The target was a protein with a cyclophilin-like fold from an uncultured Cohaesibacter species, possibly one domain of a longer chain. Its site combined strands bearing aromatic and other hydrophobic side chains with loops rich in glycine and serine.

Target sequence: MANETRITLTVRDAVINAVLDDSSTSGDLLSRLPLTLDLQGYEFDFCGVMPVALAYDESEATVGWKDGDIAFGPGANWFTILYGGQEQSGSSGPLVKFGRITDPLSRLDQLPRSISVTINRAD

Starting design, a 69-residue minibinder: MSENLTPEERRLEALEELEDAIDFARDSVGDFIRTHGLEDIIDEAQVDGVLAPAKWRVRLAYNARKAAQ

All structures and binding outcomes here were computed, and none was measured.

The binder initially met the site through its second helix. Trp56 lay among the target's Asp45, Trp65, Trp78, Leu82, Gly93 and Leu95, with Pro53 and Leu60 adding nonpolar contact on either side, and Gln46, Arg57 and Asn63 making polar links. Each candidate was built on, and compared with, the working design, the best one so far.

The first candidate had asparagine in place of Ala45 and phenylalanine in place of Trp56. Predicted affinity fell. Ala45 had only grazed the target's Asn77, whereas Trp56 had been central, so a smaller ring may have weakened this early interface. The complex could not be modelled reliably enough to check.

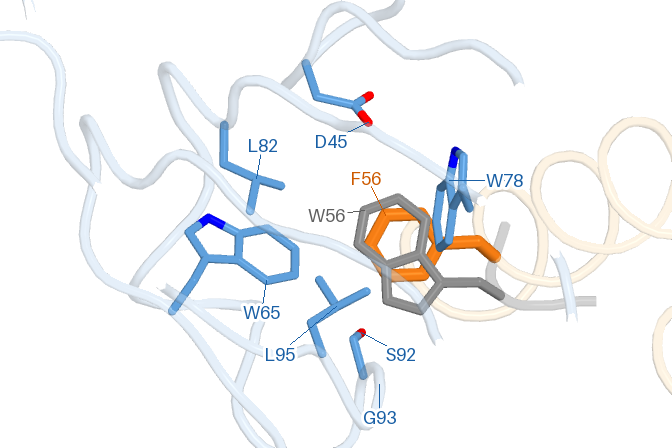
Phenylalanine in place of Trp56 near the target's Asp45, Trp65 and Trp78, with the old side chain gray, the new one orange and target residues blue. Only one of the repeated predictions is pictured each time, with dashes for its possible hydrogen bonds; the text follows the consensus of the predictions, so the two can differ.

Phenylalanine in place of Trp56 was next combined with glutamine in place of Val50 and lysine in place of Ala64, and predicted affinity fell again. The valine and alanine had scarcely reached the target's Val49 and Gln88. The shared ring change was a suspect, but it was not isolated and the new contacts were uncertain.

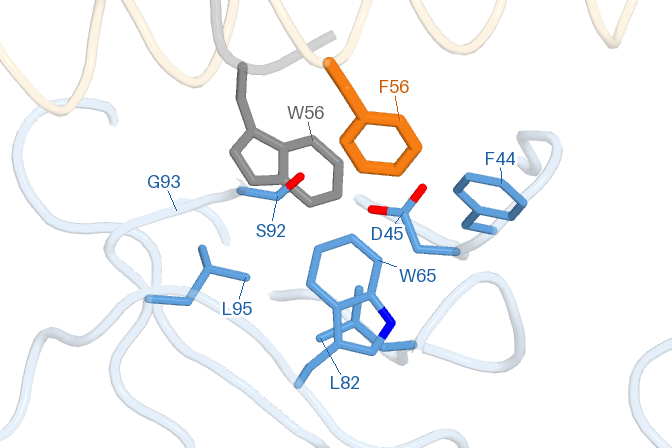
Phenylalanine in place of Trp56, with the target's Phe44, Trp65 and Leu95.

With leucine in place of both Gln46 and Arg57, and methionine in place of Ala64, predicted affinity fell sharply. Gln46 had hydrogen-bonded to the target backbone at Met50 and Pro51, and Arg57 had formed a salt bridge with the target's Asp45. Leucine's side chain can do neither, which may explain why no convincing complex emerged.

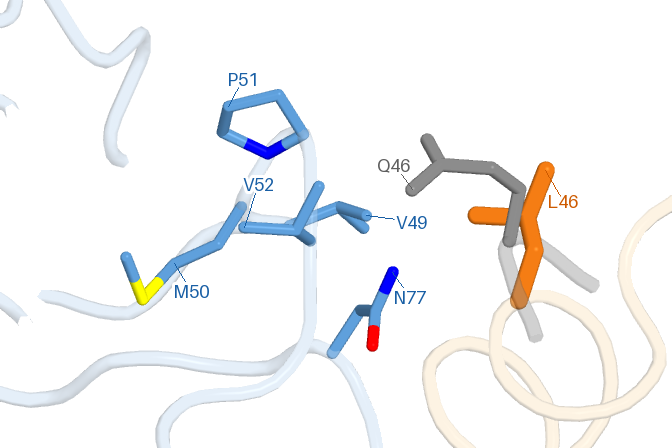
Leucine in place of Gln46, overlaid on the earlier pose beside the target's Met50 and Pro51.

Asparagine in place of both Ala45 and Asp48 brought a large fall in predicted affinity. Both original residues had been peripheral, the alanine near the target's Asn77 and the aspartate near its Gly75 and Ala76. Those faint contacts did not explain the loss, and the candidate's placement was unreliable.

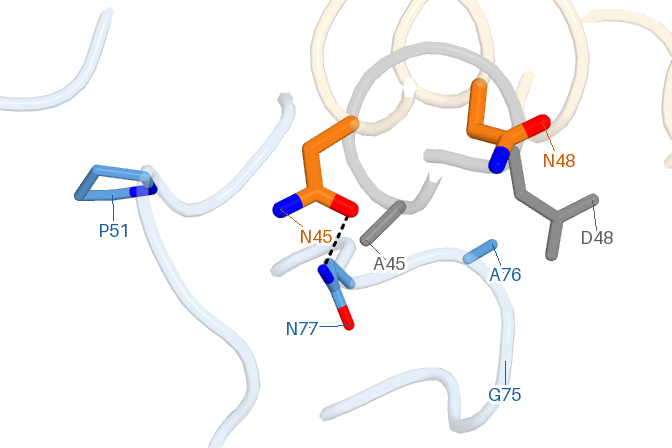
Asparagine in place of Ala45 and Asp48, near the target's Gly75, Ala76 and Asn77.

Another candidate carried phenylalanine in place of Arg26, glutamine in place of Val50 and isoleucine in place of Pro53. Predicted affinity rose. Phe26, on the first helix, reached the target's Ala76, where arginine had made no lasting contact, and Gln50 rested more fully on its Val49. Ile53 kept proline's contacts with the target's Cys47 and Trp78 and added Gly48; it also restored a backbone amide hydrogen, which generally suits a helix.

Nearby, the binder's Ala52 met the target's Trp78, and Trp56 gained a hydrogen bond to the target's Asp45 while trading Leu82 for Ser92. Gln46 lost its bond to the target's Met50. Broader packing probably helped, though no single substitution could take the credit. All three entered the working design.

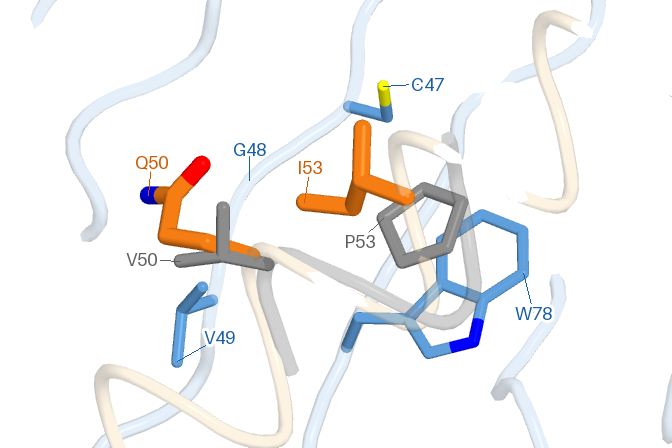
Isoleucine in place of Pro53 and glutamine in place of Val50, with the target's Cys47, Gly48, Val49 and Trp78.

Glutamate in place of Ala52, together with phenylalanine in place of Trp56, left predicted affinity about level. Position 52 shifted from the target's Trp78 to its Ala76. Phe56 retained the target's Trp65, Trp78 and Leu95 but lost Ser92 and the hydrogen bond to Asp45. The smaller ring seemed tolerable in this setting, but neither substitution was kept.

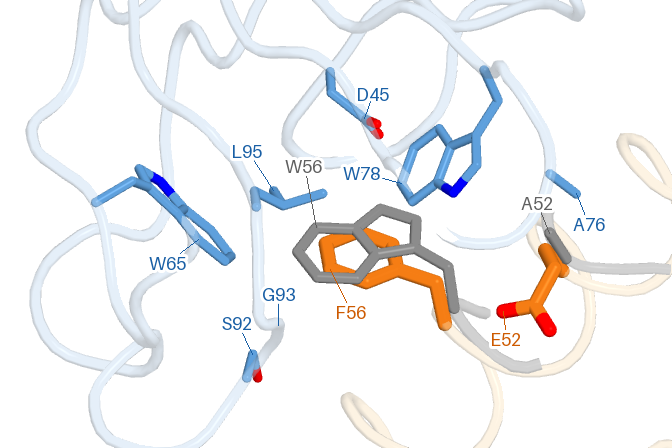
Phenylalanine in place of Trp56 and glutamate in place of Ala52, with the target's Trp65, Ala76 and Trp78.

When phenylalanine in place of Trp56 was paired with tyrosine in place of Leu60, predicted affinity rose. Phe56 again gave up the hydrogen bond, but now lay against the target's Phe44 as well as Trp65, Trp78 and Leu95. Leu60 had touched only the target's Trp65; tyrosine extended to Phe44 and Gln88 and hydrogen-bonded to the backbone of Gly85. The two rings plausibly covered this aromatic patch better, although the binder's Ala52 slipped off the target's Trp78. Both were carried forward.

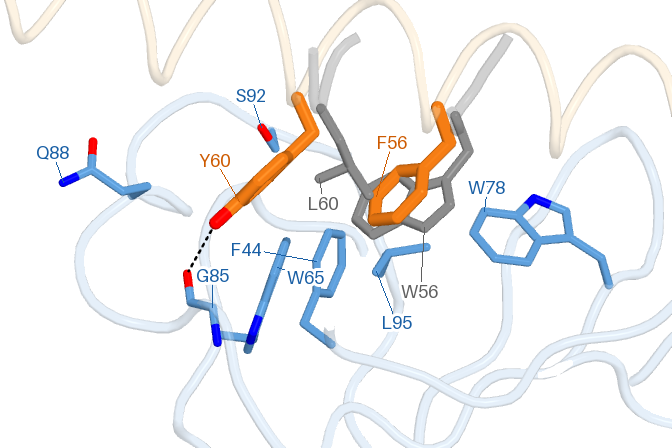
Phenylalanine in place of Trp56 and tyrosine in place of Leu60, with the target's Phe44, Trp65, Gly85 and Gln88.

Phenylalanine in place of Ala45 and isoleucine in place of Gln46 made predicted affinity fall steeply. Gln46 had been resting on the target's Val49, with Ala45 just brushing it. Bulky or branched hydrophobic groups may have fitted this edge poorly, though no dependable structure showed how.

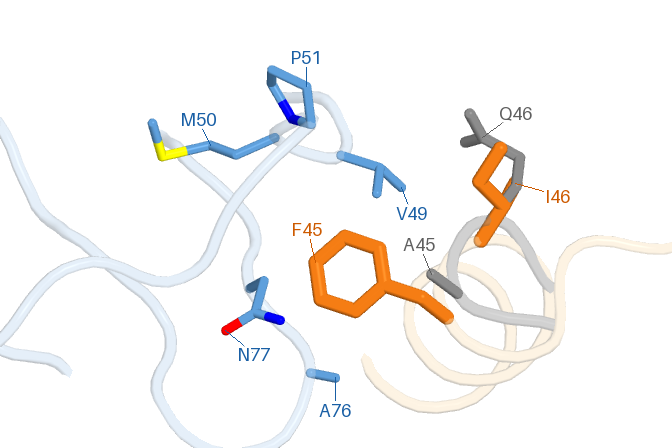
Phenylalanine in place of Ala45 and isoleucine in place of Gln46, overlaid on the earlier pose by the target's Val49 and Asn77.

Methionine in place of Ile53, histidine in place of Arg59 and lysine in place of Tyr60 came next, and predicted affinity fell a long way. Arg59 had only skimmed the target's Ser91 and Ser92, but the other two had been well seated. Swapping them for flexible chains, one of them charged beside the target's Phe44 and Trp65, probably cost packing; the new arrangement was unresolved.

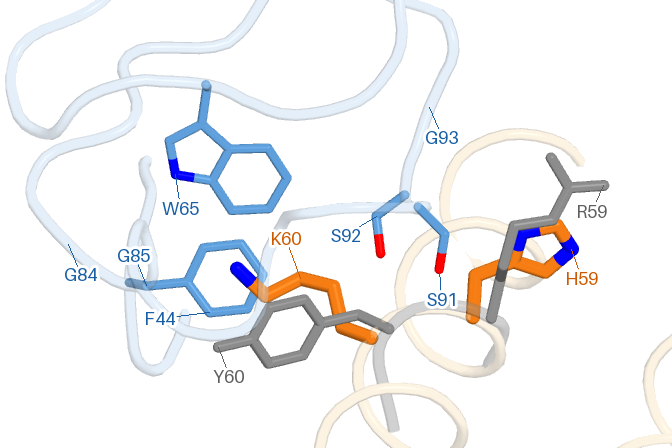
Lysine in place of Tyr60 and histidine in place of Arg59, overlaid on the earlier pose near the target's Phe44, Trp65 and Ser92.

For methionine in place of Gln46 with threonine in place of Ile53, the fall in predicted affinity was large. Threonine is branched like isoleucine but smaller and polar, so it may have covered the target's Cys47, Gly48 and Trp78 less well. Without a trustworthy complex, the loss of glutamine beside the target's Val49 was equally suspect.

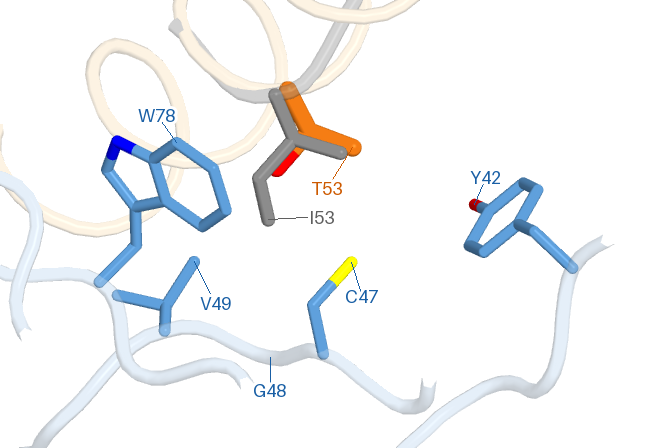
Threonine in place of Ile53, overlaid on the earlier pose with the target's Cys47, Gly48 and Trp78.

One candidate combined tryptophan in place of Phe26, glycine in place of Phe56 and leucine in place of Asn63. Predicted affinity fell heavily. Glycine removed the ring from the target's aromatic patch and tends to loosen helices, while leucine could not repeat asparagine's hydrogen bonds to the target's Ser91 and Ser92. Either might have sufficed, and tryptophan's fit at the target's Ala76 could not be judged.

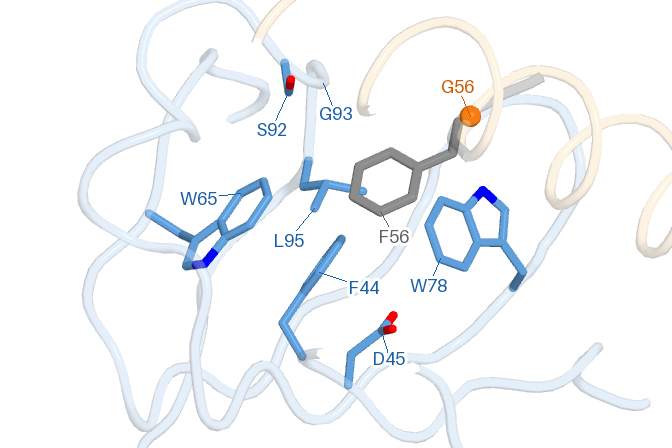
Glycine in place of Phe56, overlaid on the earlier pose among the target's Phe44, Trp65 and Trp78.

Lysine in place of Gln46 and glutamate in place of Ala64 sent predicted affinity far down. Neutral residues lying against the target's Val49 and Gln88 had both become charged. The glutamate might have been repelled by the target's Glu43, but the modelled complex was too uncertain to tell.

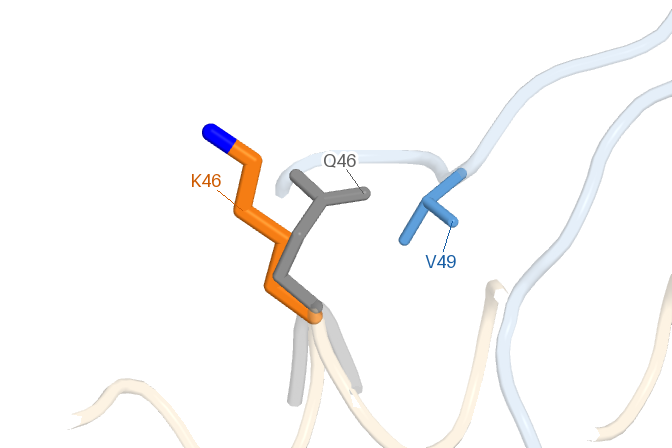
Lysine in place of Gln46, overlaid on the earlier pose beside the target's Val49.

With leucine in place of Ile53 and serine in place of Ala64, predicted affinity also fell sharply. Leucine merely moves isoleucine's branch, so shape might matter against the target's Cys47 and Trp78. However, serine altered the contact point with the target's Gln88 too, and no credible placement separated these possibilities.

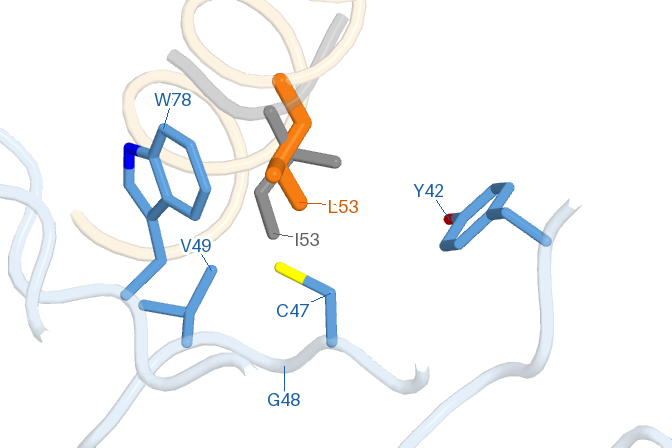
Leucine in place of Ile53, with the target's Cys47, Gly48 and Trp78.

Tyrosine in place of Gln46 and lysine in place of Arg59 produced another large fall in predicted affinity. Lysine preserved the charge at a marginal contact, making the ring beside the target's Val49 the likelier cause. No complex was dependable, but every candidate that replaced Gln46 had fared badly, always with other substitutions present.

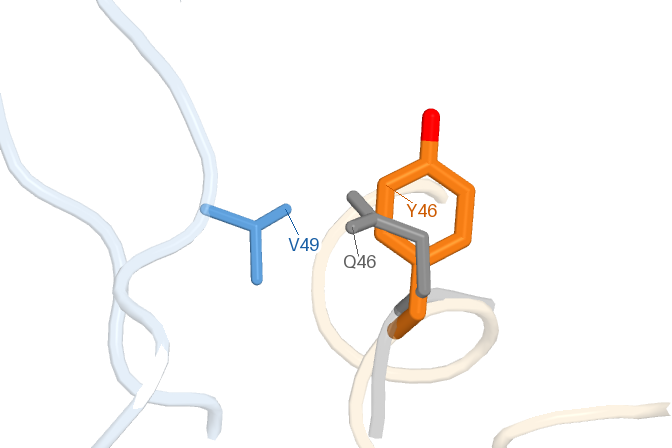
Tyrosine in place of Gln46, overlaid on the earlier pose beside the target's Val49.

Given phenylalanine in place of Asp48 and leucine in place of Arg57, the binder's predicted affinity fell steeply. Asp48 had hardly touched the target's Ala76, while Arg57 had lain on its Tyr42 and paired with its Asp45. The new contacts were unknown, but leucine may again have left that carboxylate without a partner.

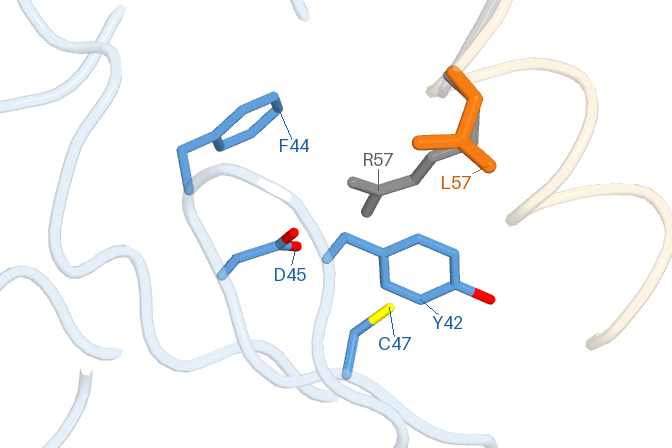
Leucine in place of Arg57, overlaid on the earlier pose with the target's Tyr42 and Asp45.

Asparagine in place of Ala45 was then joined by lysine in place of Ala64, and predicted affinity rose. Where alanine had made only glancing contact, Asn45 hydrogen-bonded to the target's Asn77 and Met50 backbone. Lys64 kept the contact with the target's Gln88 and added a salt bridge to its Glu43. Between them, the binder's Ala52, Phe56 and Arg57 picked up the target's Trp78, Ser92 and Phe44, respectively.

Both substitutions joined the working design. Each had appeared in unsuccessful candidates earlier, which suggests that their value depended on the accompanying changes or on a better-seated helix.

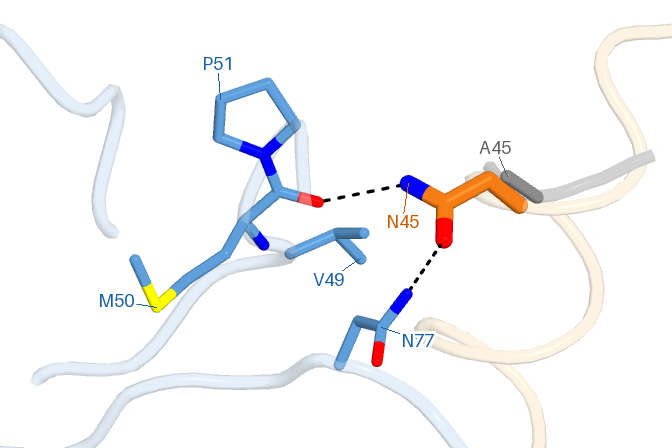
Asparagine in place of Ala45, with the target's Met50 and Asn77.

Valine in place of Gln50, arginine in place of Tyr60 and serine in place of Asn63 made predicted affinity fall greatly. Valine had previously made little contact with the target's Val49, and arginine lacked the ring that spanned its Phe44 and Trp65. Serine was perhaps too short to match asparagine's bonds to the target's Gln88 backbone, Ser91 and Ser92. No reliable structure apportioned the loss.

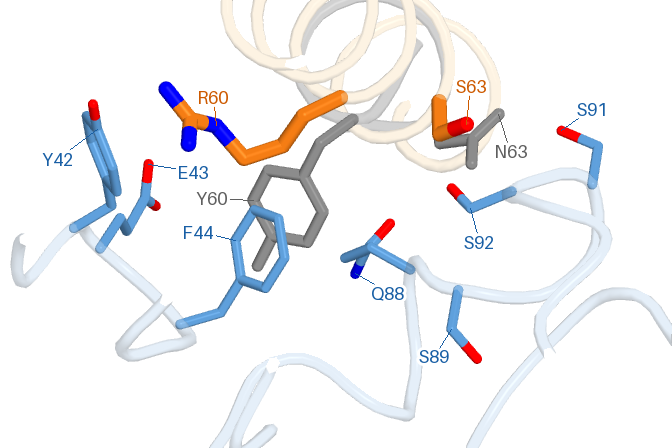
Arginine in place of Tyr60 and serine in place of Asn63, overlaid on the earlier pose near the target's Phe44, Gln88 and Ser91.

With asparagine in place of Asp48 and histidine in place of Arg57, predicted affinity rose. His57 stayed against the target's Tyr42 and Phe44 and exchanged the salt bridge to Asp45 for a hydrogen bond, so a polar partner there appeared sufficient. Asn48 remained at the fringe of the target's Ala76, and the binder's Ala52 lost the target's Trp78. The contacts did not clearly explain the gain. Both substitutions were retained.

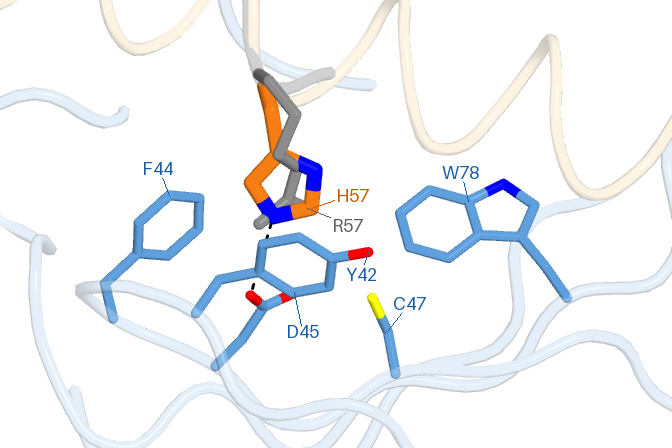
Histidine in place of Arg57, with the target's Tyr42, Phe44 and Asp45.

Valine in place of Tyr60 and arginine in place of Asn63 led to a large fall in predicted affinity. Valine was probably too small to span the target's Phe44, Trp65, Gly85 and Gln88, and arginine perhaps too long for asparagine's hydrogen bonds to the adjoining loop. The complex was too uncertain to confirm either idea.

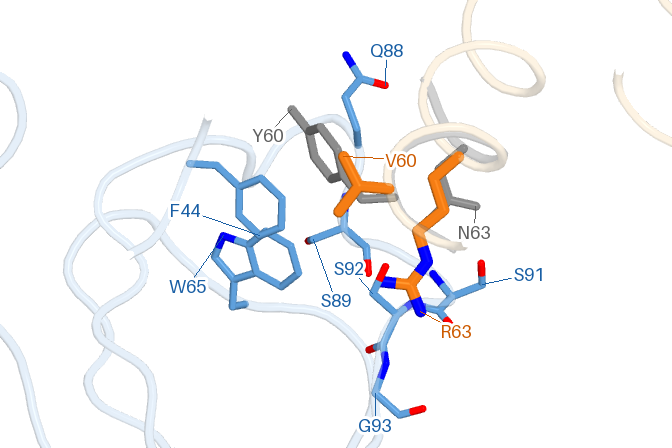
Arginine in place of Asn63 and valine in place of Tyr60, overlaid on the earlier pose by the target's Trp65, Gln88 and Ser92.

The best design overall was the one that had gained Asn48 and His57. Its interface was modelled with confidence, and its predicted affinity was far above that of the start.

Final sequence: MSENLTPEERRLEALEELEDAIDFAFDSVGDFIRTHGLEDIIDENQVNGQLAIAKFHVRYAYNKRKAAQ

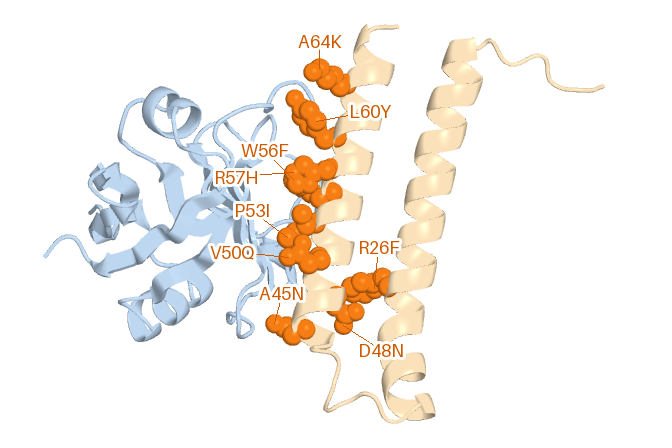
The whole final complex, with the target pale blue, the binder pale orange and side chains that differ from the start as orange spheres.

The predictions favored a helix with a hydrophobic centre and polar contacts toward both ends. At the centre, they favored isoleucine at binder position 53 against the target's Cys47, Gly48 and Trp78, and rings at 56 and 60, best as phenylalanine and tyrosine, over its Phe44 and Trp65. Position 57 suited a residue able to lie on the target's Tyr42 and bond to its Asp45, as histidine and arginine did.

At one end, the favored binder had Asn45 bonding to the target's Met50 and Asn77, Gln46 and Gln50 on its Val49, and Phe26 on its Ala76. At the other, it had Asn63 bonding to the target's serine-rich loop and Lys64 paired with its Glu43.

The predictions disfavored candidates that replaced Gln46, Ile53 or Asn63, removed the ring at 56 or 60, or put leucine at 57. Because substitutions always came in groups, and several fared differently in different company, these preferences apply most safely in combination.